# Editing a nanobody against a DUF5626 family protein

The target was a DUF5626 family protein from Collinsella aerofaciens.

Target sequence, possibly one domain of the protein: MIWDSYYNNASGTWTIYYNSPFIYREFKIKIANSLITSAWGQNYTTIGCTVTNESFIWNSKQATYRLNYESMGMTSGIAVLQATMEGSTLHTYAN

Starting nanobody, numbered sequentially rather than by an antibody scheme: EVQLVESGGGLVQAGGSLRLSCAASGSTFGEGLMRWYRQAPGKQRELVASILSDGTAFYVDSVKGRFTISRDNAENTLYLQMNSLKPEDTAVYYCWDTTYIYGGPEYWGQGTQVTVSS

Predicted complex (target, then binder):
């Protein structure tokens, strides 16, 4: 399921997380002056699937944590957890 | 703003039990992920247990079967029941909260000391 949230005037250290049936995932960002100044702490926990590729890429406007996975039924998928600065508003996204 | 205050720490003999409490106050309690961390002398702070707002709990291997995390959303309180305590469980235990259901700013408590004597 797709999830979006918006937080006006976000600042400081945030944990961004999402729990889905197969994959819990998180990362941390630091926000100052409406910019992401650092991103770290990317981590996941799986139930009934295997992560086959993991990437975490960020810049001052966006942090994206992407996990490729295979479920026990041999179906593959991509889980994305993302934080985006839209002006002073933090937009978080997960699928 | 969320404020977290831990209590329940103390000195206990190995094999004993303690129950830690973390009283939370703030406008968004009960929506976010909550955790217990601990920090032993000379070591980095480490995760102990996590609990989601729906009660789903996760534990590190070293405490599975001995520790139980729980939350009471009506009382705005997080708990850690610690059984079969070992000297290696000696640490300052910290409550941690992120306010919103899908993430948010992190808040930390001041910590409560747990000392397990052999």
């Amino acid at each position: 399921m797709i999830w979006d949230s918006y937080y006006n005037n976000a600042s400081g250290t945030w944990t961004i997380y999402y729990n889905s049936p197969f994959i819990y995932r998180e990362f941390k960002i630091k926000i100052a002056n409406s910019l992401i100044t650092s991103a770290w702490g990317q981590n996941y926990t799986t139930i009934g699937c295997t992560v086959t590729n993991e990437s975490f890429i960020w810049n001052s406007k966006q942090a994206t944590y992407r996990l490729n996975y295979e479920s026990m039924g041999m179906t593959s998928g991509i889980a994305v957890l993302q934080a985006t600065m839209e002006g002073s508003t933090l937009h978080t996204y997960a699928n | 703003e969320v404020q977290l205050v831990e209590s329940g720490g103390g000195l206990v003999q190995a094999g004993g039990s303690l129950r830690l409490s973390c009283a939370a106050s703030g406008s968004t309690f009960g929506e976010g992920l909550m955790r217990w961390y601990r920090q032993a002398p000379g070591k980095q702070r480490e995760l102990v247990a996590s609990i989601l707002s729906d009660g789903t709990a996760f534990y590190v291997d070293s405490v599975k079967g001995r520790f139980t995390i729980s939350r009471d959303n009506a009382e705005n309180t997080l708990y850690l029941q610690m059984n079969s305590l070992k000297p290696e469980d000696t640490a300052v235990y910290y409550c941690w909260d992120t306010t919103y259901i899908y993430g948010g700013p992190e808040y930390w408590g001041q910590g409560t000391q747990v000392t397990v004597s052999s």

All structures, and every verdict on whether an edit strengthened, weakened or preserved binding, were computed rather than measured.

Round 1. With L33F, the binder was predicted to bind the target far more loosely than the starting design. In the binder's CDR1 loop, L33 had rested against target Y17 and hydrogen bonded to it through the backbone. With phenylalanine, no reliable model of the complex emerged. Both side chains are hydrophobic, so the trouble may have been shape, with a broad, rigid ring fitting poorly where leucine had sat. The edit was dropped.

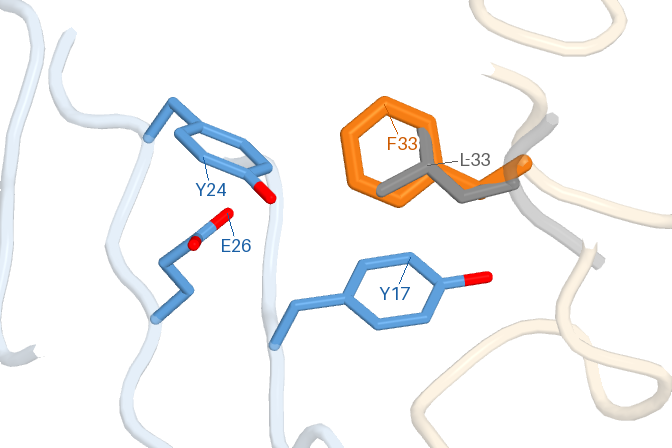
Binder edit L33F near target Y17, Y24 and E26, with the old side chain in gray, the new one in orange and target residues in blue. Only one of the repeated predictions is pictured each time, with dashes for its possible hydrogen bonds; a bond that most other predictions lack is treated as absent in the text.

Round 2. Carrying Y102V, G104I and P105Y in CDR3, the binder fell far short of the starting design in predicted binding. Binder Y102 had lain against target W3 and Y18, and binder P105 against target W14. The backbones of binder Y102 and G104 had hydrogen bonded to those of target Y17 and T15, pairing the loop with a target strand. The variant could not be placed with confidence. Bulkier residues at 104 and 105 may have disturbed that pairing, but no single edit could be blamed, and none was kept.

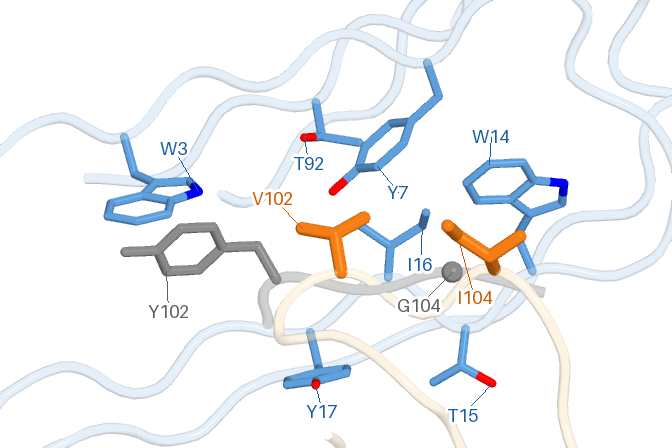
Binder edits Y102V and G104I with target residues including W3, W14, T15 and Y17.

Round 3. Predicted binding after Y102F and G104N was much weaker than for the starting design, which remained the best design so far. The same two backbone links to target Y17 and T15 were at stake, and the new complex was too uncertain to show their fate. Phenylalanine removed only a hydroxyl, whereas asparagine added a side chain where there had been none. Glycine tolerates cramped spaces and unusual backbone angles, so its loss was a plausible cause, though not an isolated one.

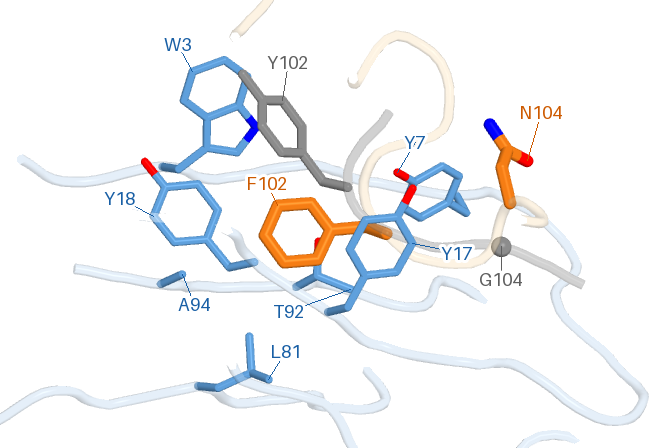
Binder edits Y102F and G104N with target residues including W3, Y7, Y17 and Y18.

Round 4. The G103A edit boosted predicted affinity over the starting design. Binder G103, in CDR3, had only grazed target Y7 and the stretch from W14 to Y17. Alanine's methyl group settled against target Y7 and W14. It probably filled a small gap beside these aromatic rings, burying nonpolar surface with very little added bulk. This variant became the best design so far.

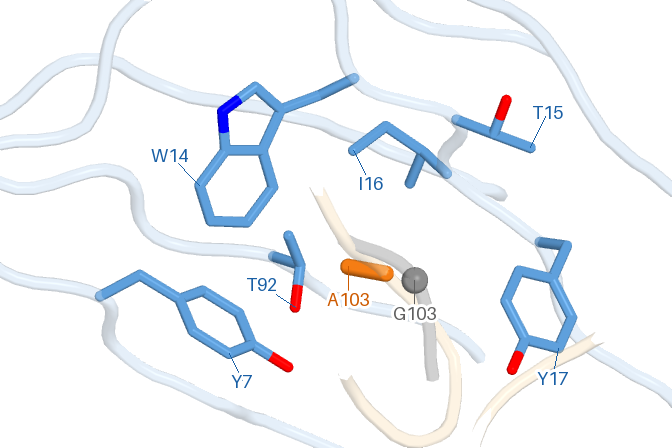
Binder edit G103A with target residues including Y7, W14 and I16.

Round 5. The next edits were L33R and Y100F, and the binder's modelled hold on the target became far looser than that of the best design so far. Binder L33 had leaned on target Y17, while Y100 in the binder's CDR3 had met target Y7 and W14 and made a backbone hydrogen bond to Y17. No trustworthy new contacts could be read. A long, charged arginine may have been a poor substitute for leucine's compact nonpolar surface, although the hydroxyl lost at 100 could also have mattered. Both edits were discarded.

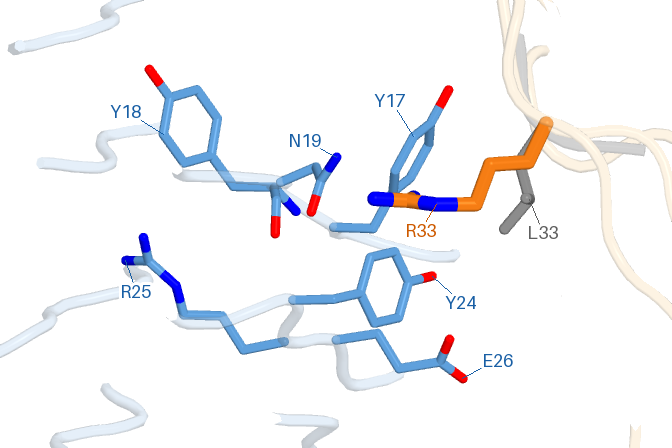
Binder edit L33R, laid onto the earlier design's pose, with target residues including Y17, Y24 and E26.

Round 6. With W96F, I101L and Y102H in CDR3, the binder was predicted to bind more tightly than the best design so far. Binder H102 preserved tyrosine's contacts with target W3, Y17 and Y18 and added a hydrogen bond to W3. Histidine can do both because its flat ring contains polar nitrogens. Binder L101 kept a backbone hydrogen bond to target Y7 and now also lay against W3, while binder A103 gained contact with target I16. Binder W96 had pressed on target T15, but the smaller F96 only brushed T15 and K28. A better fit around target W3 may have outweighed that loss, though the credit could not be divided. All three edits were carried forward.

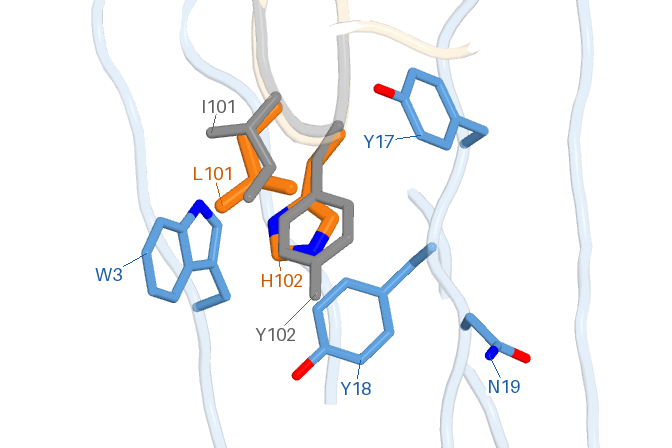
Binder edits Y102H and I101L with target W3, Y17, Y18 and N19.

Round 7. The binder carrying G104L greatly underperformed the best design so far in computed binding. Binder G104 had shared a backbone hydrogen bond with target T15, and with leucine no dependable binding arrangement was found. Because this edit came alone, it supported the idea that strand pairing needed glycine's small size or backbone freedom. That would also fit the isoleucine and asparagine variants of rounds 2 and 3. Glycine stayed.

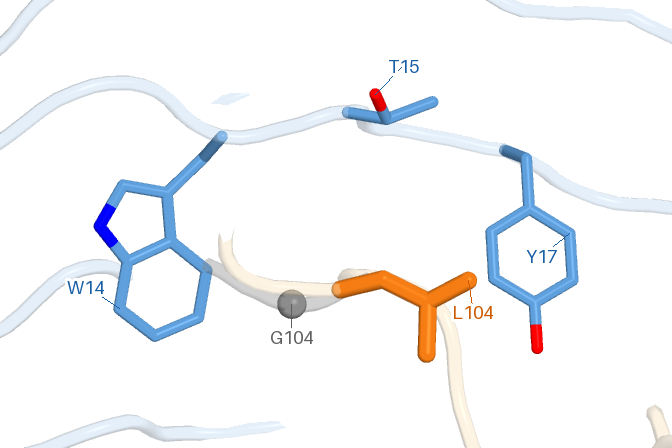
Binder edit G104L with target W14, T15 and Y17.

Round 8. After G32N and L33I in CDR1, modelled binding was much weaker than for the best design so far. Binder G32 had skimmed target Y17, beside the firmer contact made by binder L33, and the variant's position on the target was unresolved. Isoleucine matches leucine in size but branches closer to the backbone, which may have spoiled the fit. Replacing glycine could equally have reshaped the loop. Neither edit was retained.

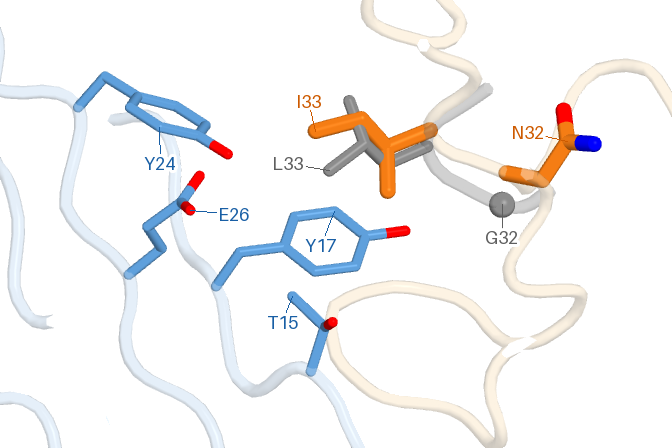
Binder edits L33I and G32N with target T15, Y17, Y24 and E26.

Round 9. The M34R and T98A edits raised predicted affinity above that of the best design so far. Binder position 34, in CDR1, had no lasting contact with the target as either methionine or arginine. In CDR3, binder T98 had by this stage rested on target T15, whereas A98 only lightly touched T15 and Y17. The contacts did not explain the gain, though an indirect effect on loop shape was possible. Both edits were kept.

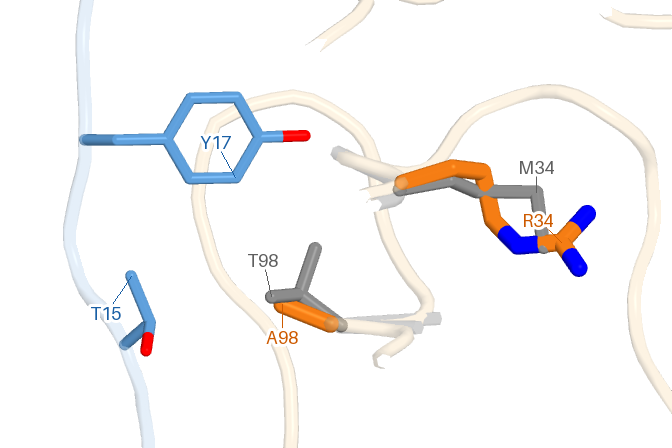
Binder edits T98A and M34R with target T15 and Y17.

Round 10. The edits were F29S and E31L in CDR1, and the predicted hold on the target was tighter than that of the best design so far. Binder position 29 made no consistent target contact before or after, and position 31 only grazed target Y17 in both forms. The pair removed an aromatic ring and a negative charge from the loop, but no new contact accounted for the improvement. Both edits were carried forward.

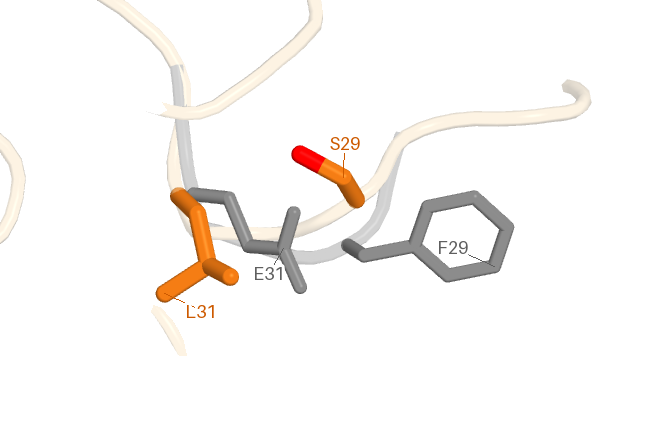
Binder edits E31L and F29S, with no target residue close enough to be drawn.

Round 11. With R35K and A103D, the binder was expected to bind far more loosely than the best design so far. Binder R35, in CDR1, had formed a hydrogen bond with target Y24 and a salt bridge with E26, despite the nearby positive charge of target K28. Binder A103 had nestled against target Y7, W14 and I16. The variant gave no convincing complex. Lysine kept the charge but lacked arginine's reach and forked hydrogen bonding group, while aspartate brought a charge to a largely nonpolar site. Either could have been costly, and both were dropped.

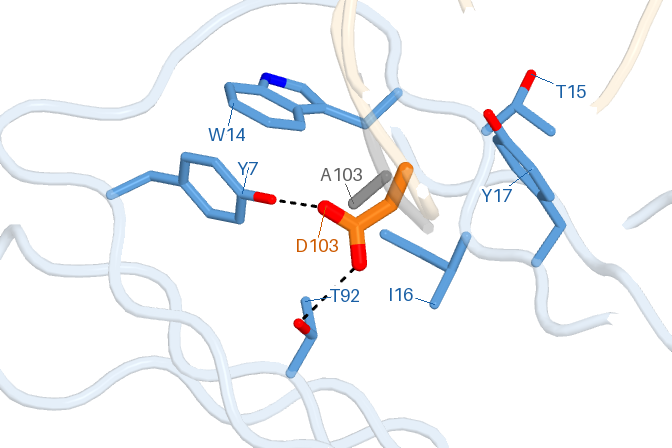
Binder edit A103D with target residues including Y7, W14 and I16.

Round 12. Carrying L33S, the binder trailed the best design so far by a wide margin in predicted binding. Binder L33 had still been seated against target Y17, and the serine variant could not be reliably positioned. A small polar side chain probably left too little surface against that ring. Together with the larger phenylalanine of round 1, this suggested that the site depended on leucine's particular size and shape, and L33 stayed.

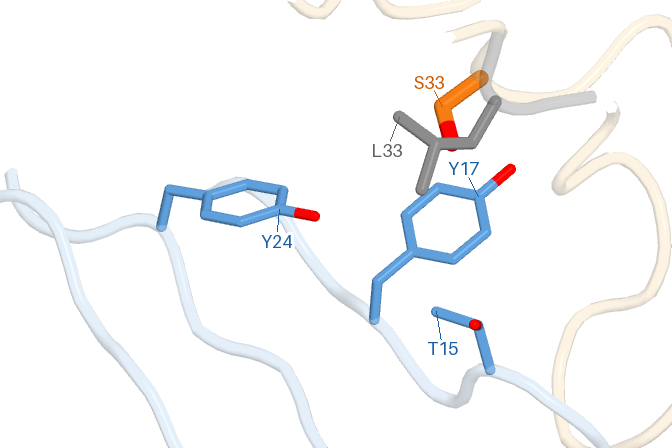
Binder edit L33S, laid onto the earlier design's pose, with target T15, Y17 and Y24.

Round 13. Computed binding after Y100V and L101F in CDR3 was much weaker than for the best design so far. Binder Y100 had lain against target Y7 and W14, while binder L101 by now made only glancing contact with target W3, Y7 and Y17. The new interface was too uncertain to interpret. Valine may have been too short to replace the tyrosine ring, or phenylalanine may have crowded the loop. Neither edit was kept.

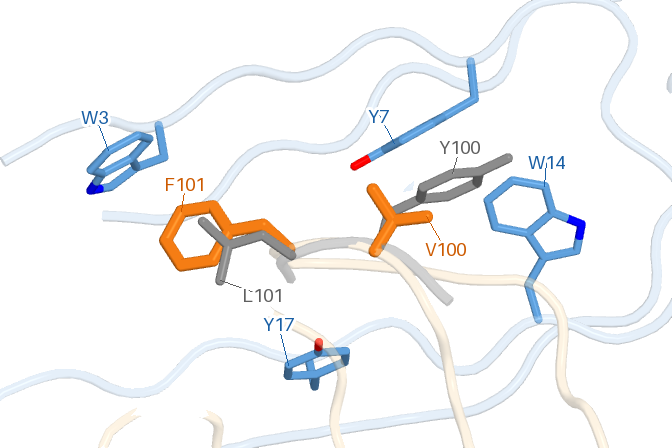
Binder edits Y100V and L101F with target W3, Y7, W14 and Y17.

Round 14. The L31S edit left predicted affinity about the same as that of the best design so far. Like leucine, serine at this CDR1 position only brushed target Y17. The same substitution had been very costly two residues along, where leucine made a firm contact. Its neutrality here suggested that the gain in round 10 had not required a hydrophobic side chain at 31. The design kept L31.

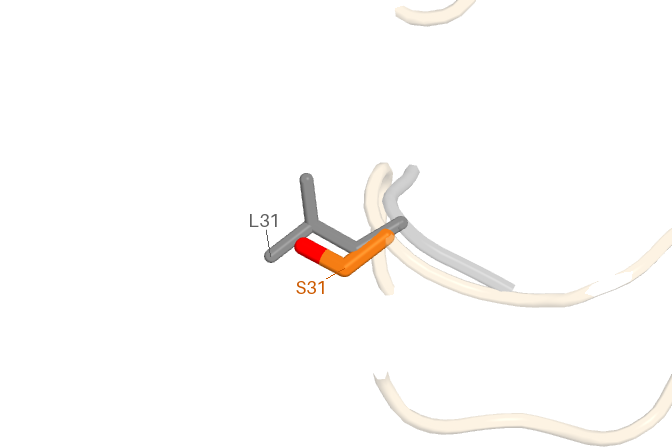
Binder edit L31S, with no target residue near enough to be drawn.

Round 15. The edit was H102G, and the modelled hold on the target was looser than that of the best design so far. Glycine preserved this CDR3 position's backbone hydrogen bonds to target Y17, but lost the packing against target W3, Y17 and Y18 and the hydrogen bond to W3. Binder A98 gained contact with target T15, evidently without making up the difference. The backbone thus seemed able to keep the loop in place, with the ring supplying extra grip. Histidine was retained.

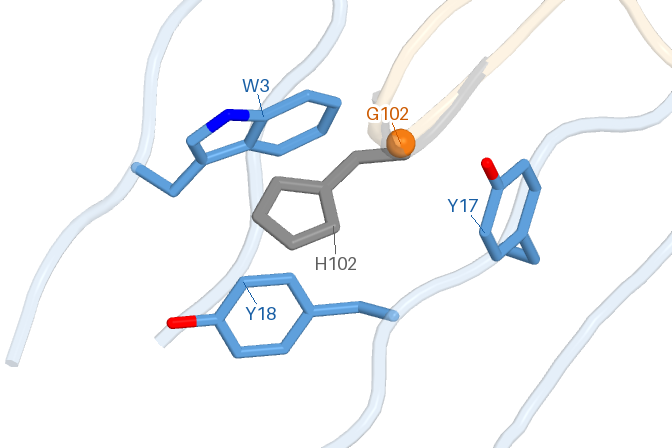
Binder edit H102G with target W3, Y17 and Y18.

Round 16. With T56S and Y100H, the binder was predicted to bind more loosely than the best design so far. Binder position 56, in CDR2, scarcely touched target N19 before or after. Binder H100 kept tyrosine's contacts with target Y7 and W14 and its backbone hydrogen bond to Y17, so the contacts alone did not explain the loss. A smaller, more polar ring may have covered the aromatic patch less well, but that edit was not tested alone. Both were discarded.

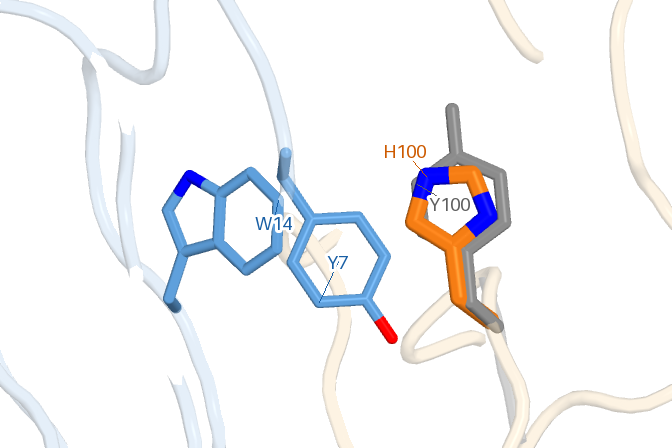
Binder edit Y100H with target Y7 and W14.

The best design overall was the one from round 10, carrying F29S, E31L, M34R, W96F, T98A, I101L, Y102H and G103A. It was predicted to bind far better than the starting design, and its interface was modelled with confidence.

Final sequence: EVQLVESGGGLVQAGGSLRLSCAASGSTSGLGLRRWYRQAPGKQRELVASILSDGTAFYVDSVKGRFTISRDNAENTLYLQMNSLKPEDTAVYYCFDATYLHAGPEYWGQGTQVTVSS

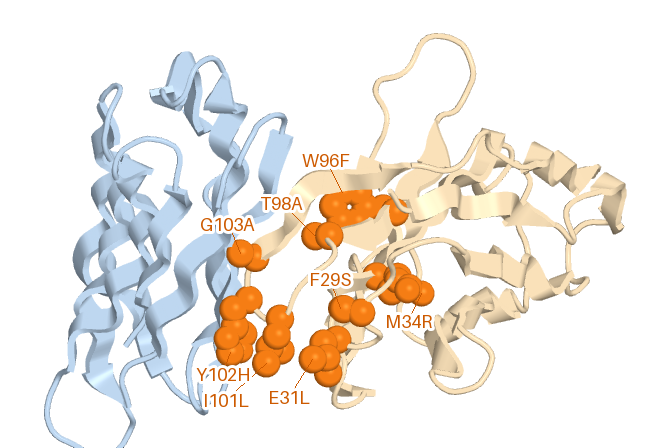
The final complex, with the target in pale blue, the binder in pale orange and side chains that differ from the start as orange spheres.

Against this target, the predictions favored a CDR3 that paired with the target's strand, with the backbones of binder residues 102, 104 and 106 bonded to target Y17, T15 and T13. Along that loop they favored tyrosine at 100 against target Y7 and W14, a ring able to hydrogen bond at 102 beside target W3, a small nonpolar alanine at 103, and glycine at 104. In CDR1 they favored leucine at 33 against target Y17, and the best design kept arginine at 35 facing target Y24 and E26.

Other binder residues supported the modelled interface but were never edited alone, if at all, so their preferences remained open. P105 lay against target W14, E106 formed a salt bridge with target K28, L52 met target Y17, N19 and Y24, and F58 met target Y24 and T45.

The predictions most clearly disfavored replacing binder L33, adding bulk at 104 or removing the side chain at 102. Less certainly, because those edits came in pairs, they disfavored a negative charge at 103, lysine at 35 and substitutes for Y100. They favored preserving the strand pairing while making small adjustments of fit against the target's aromatic rings.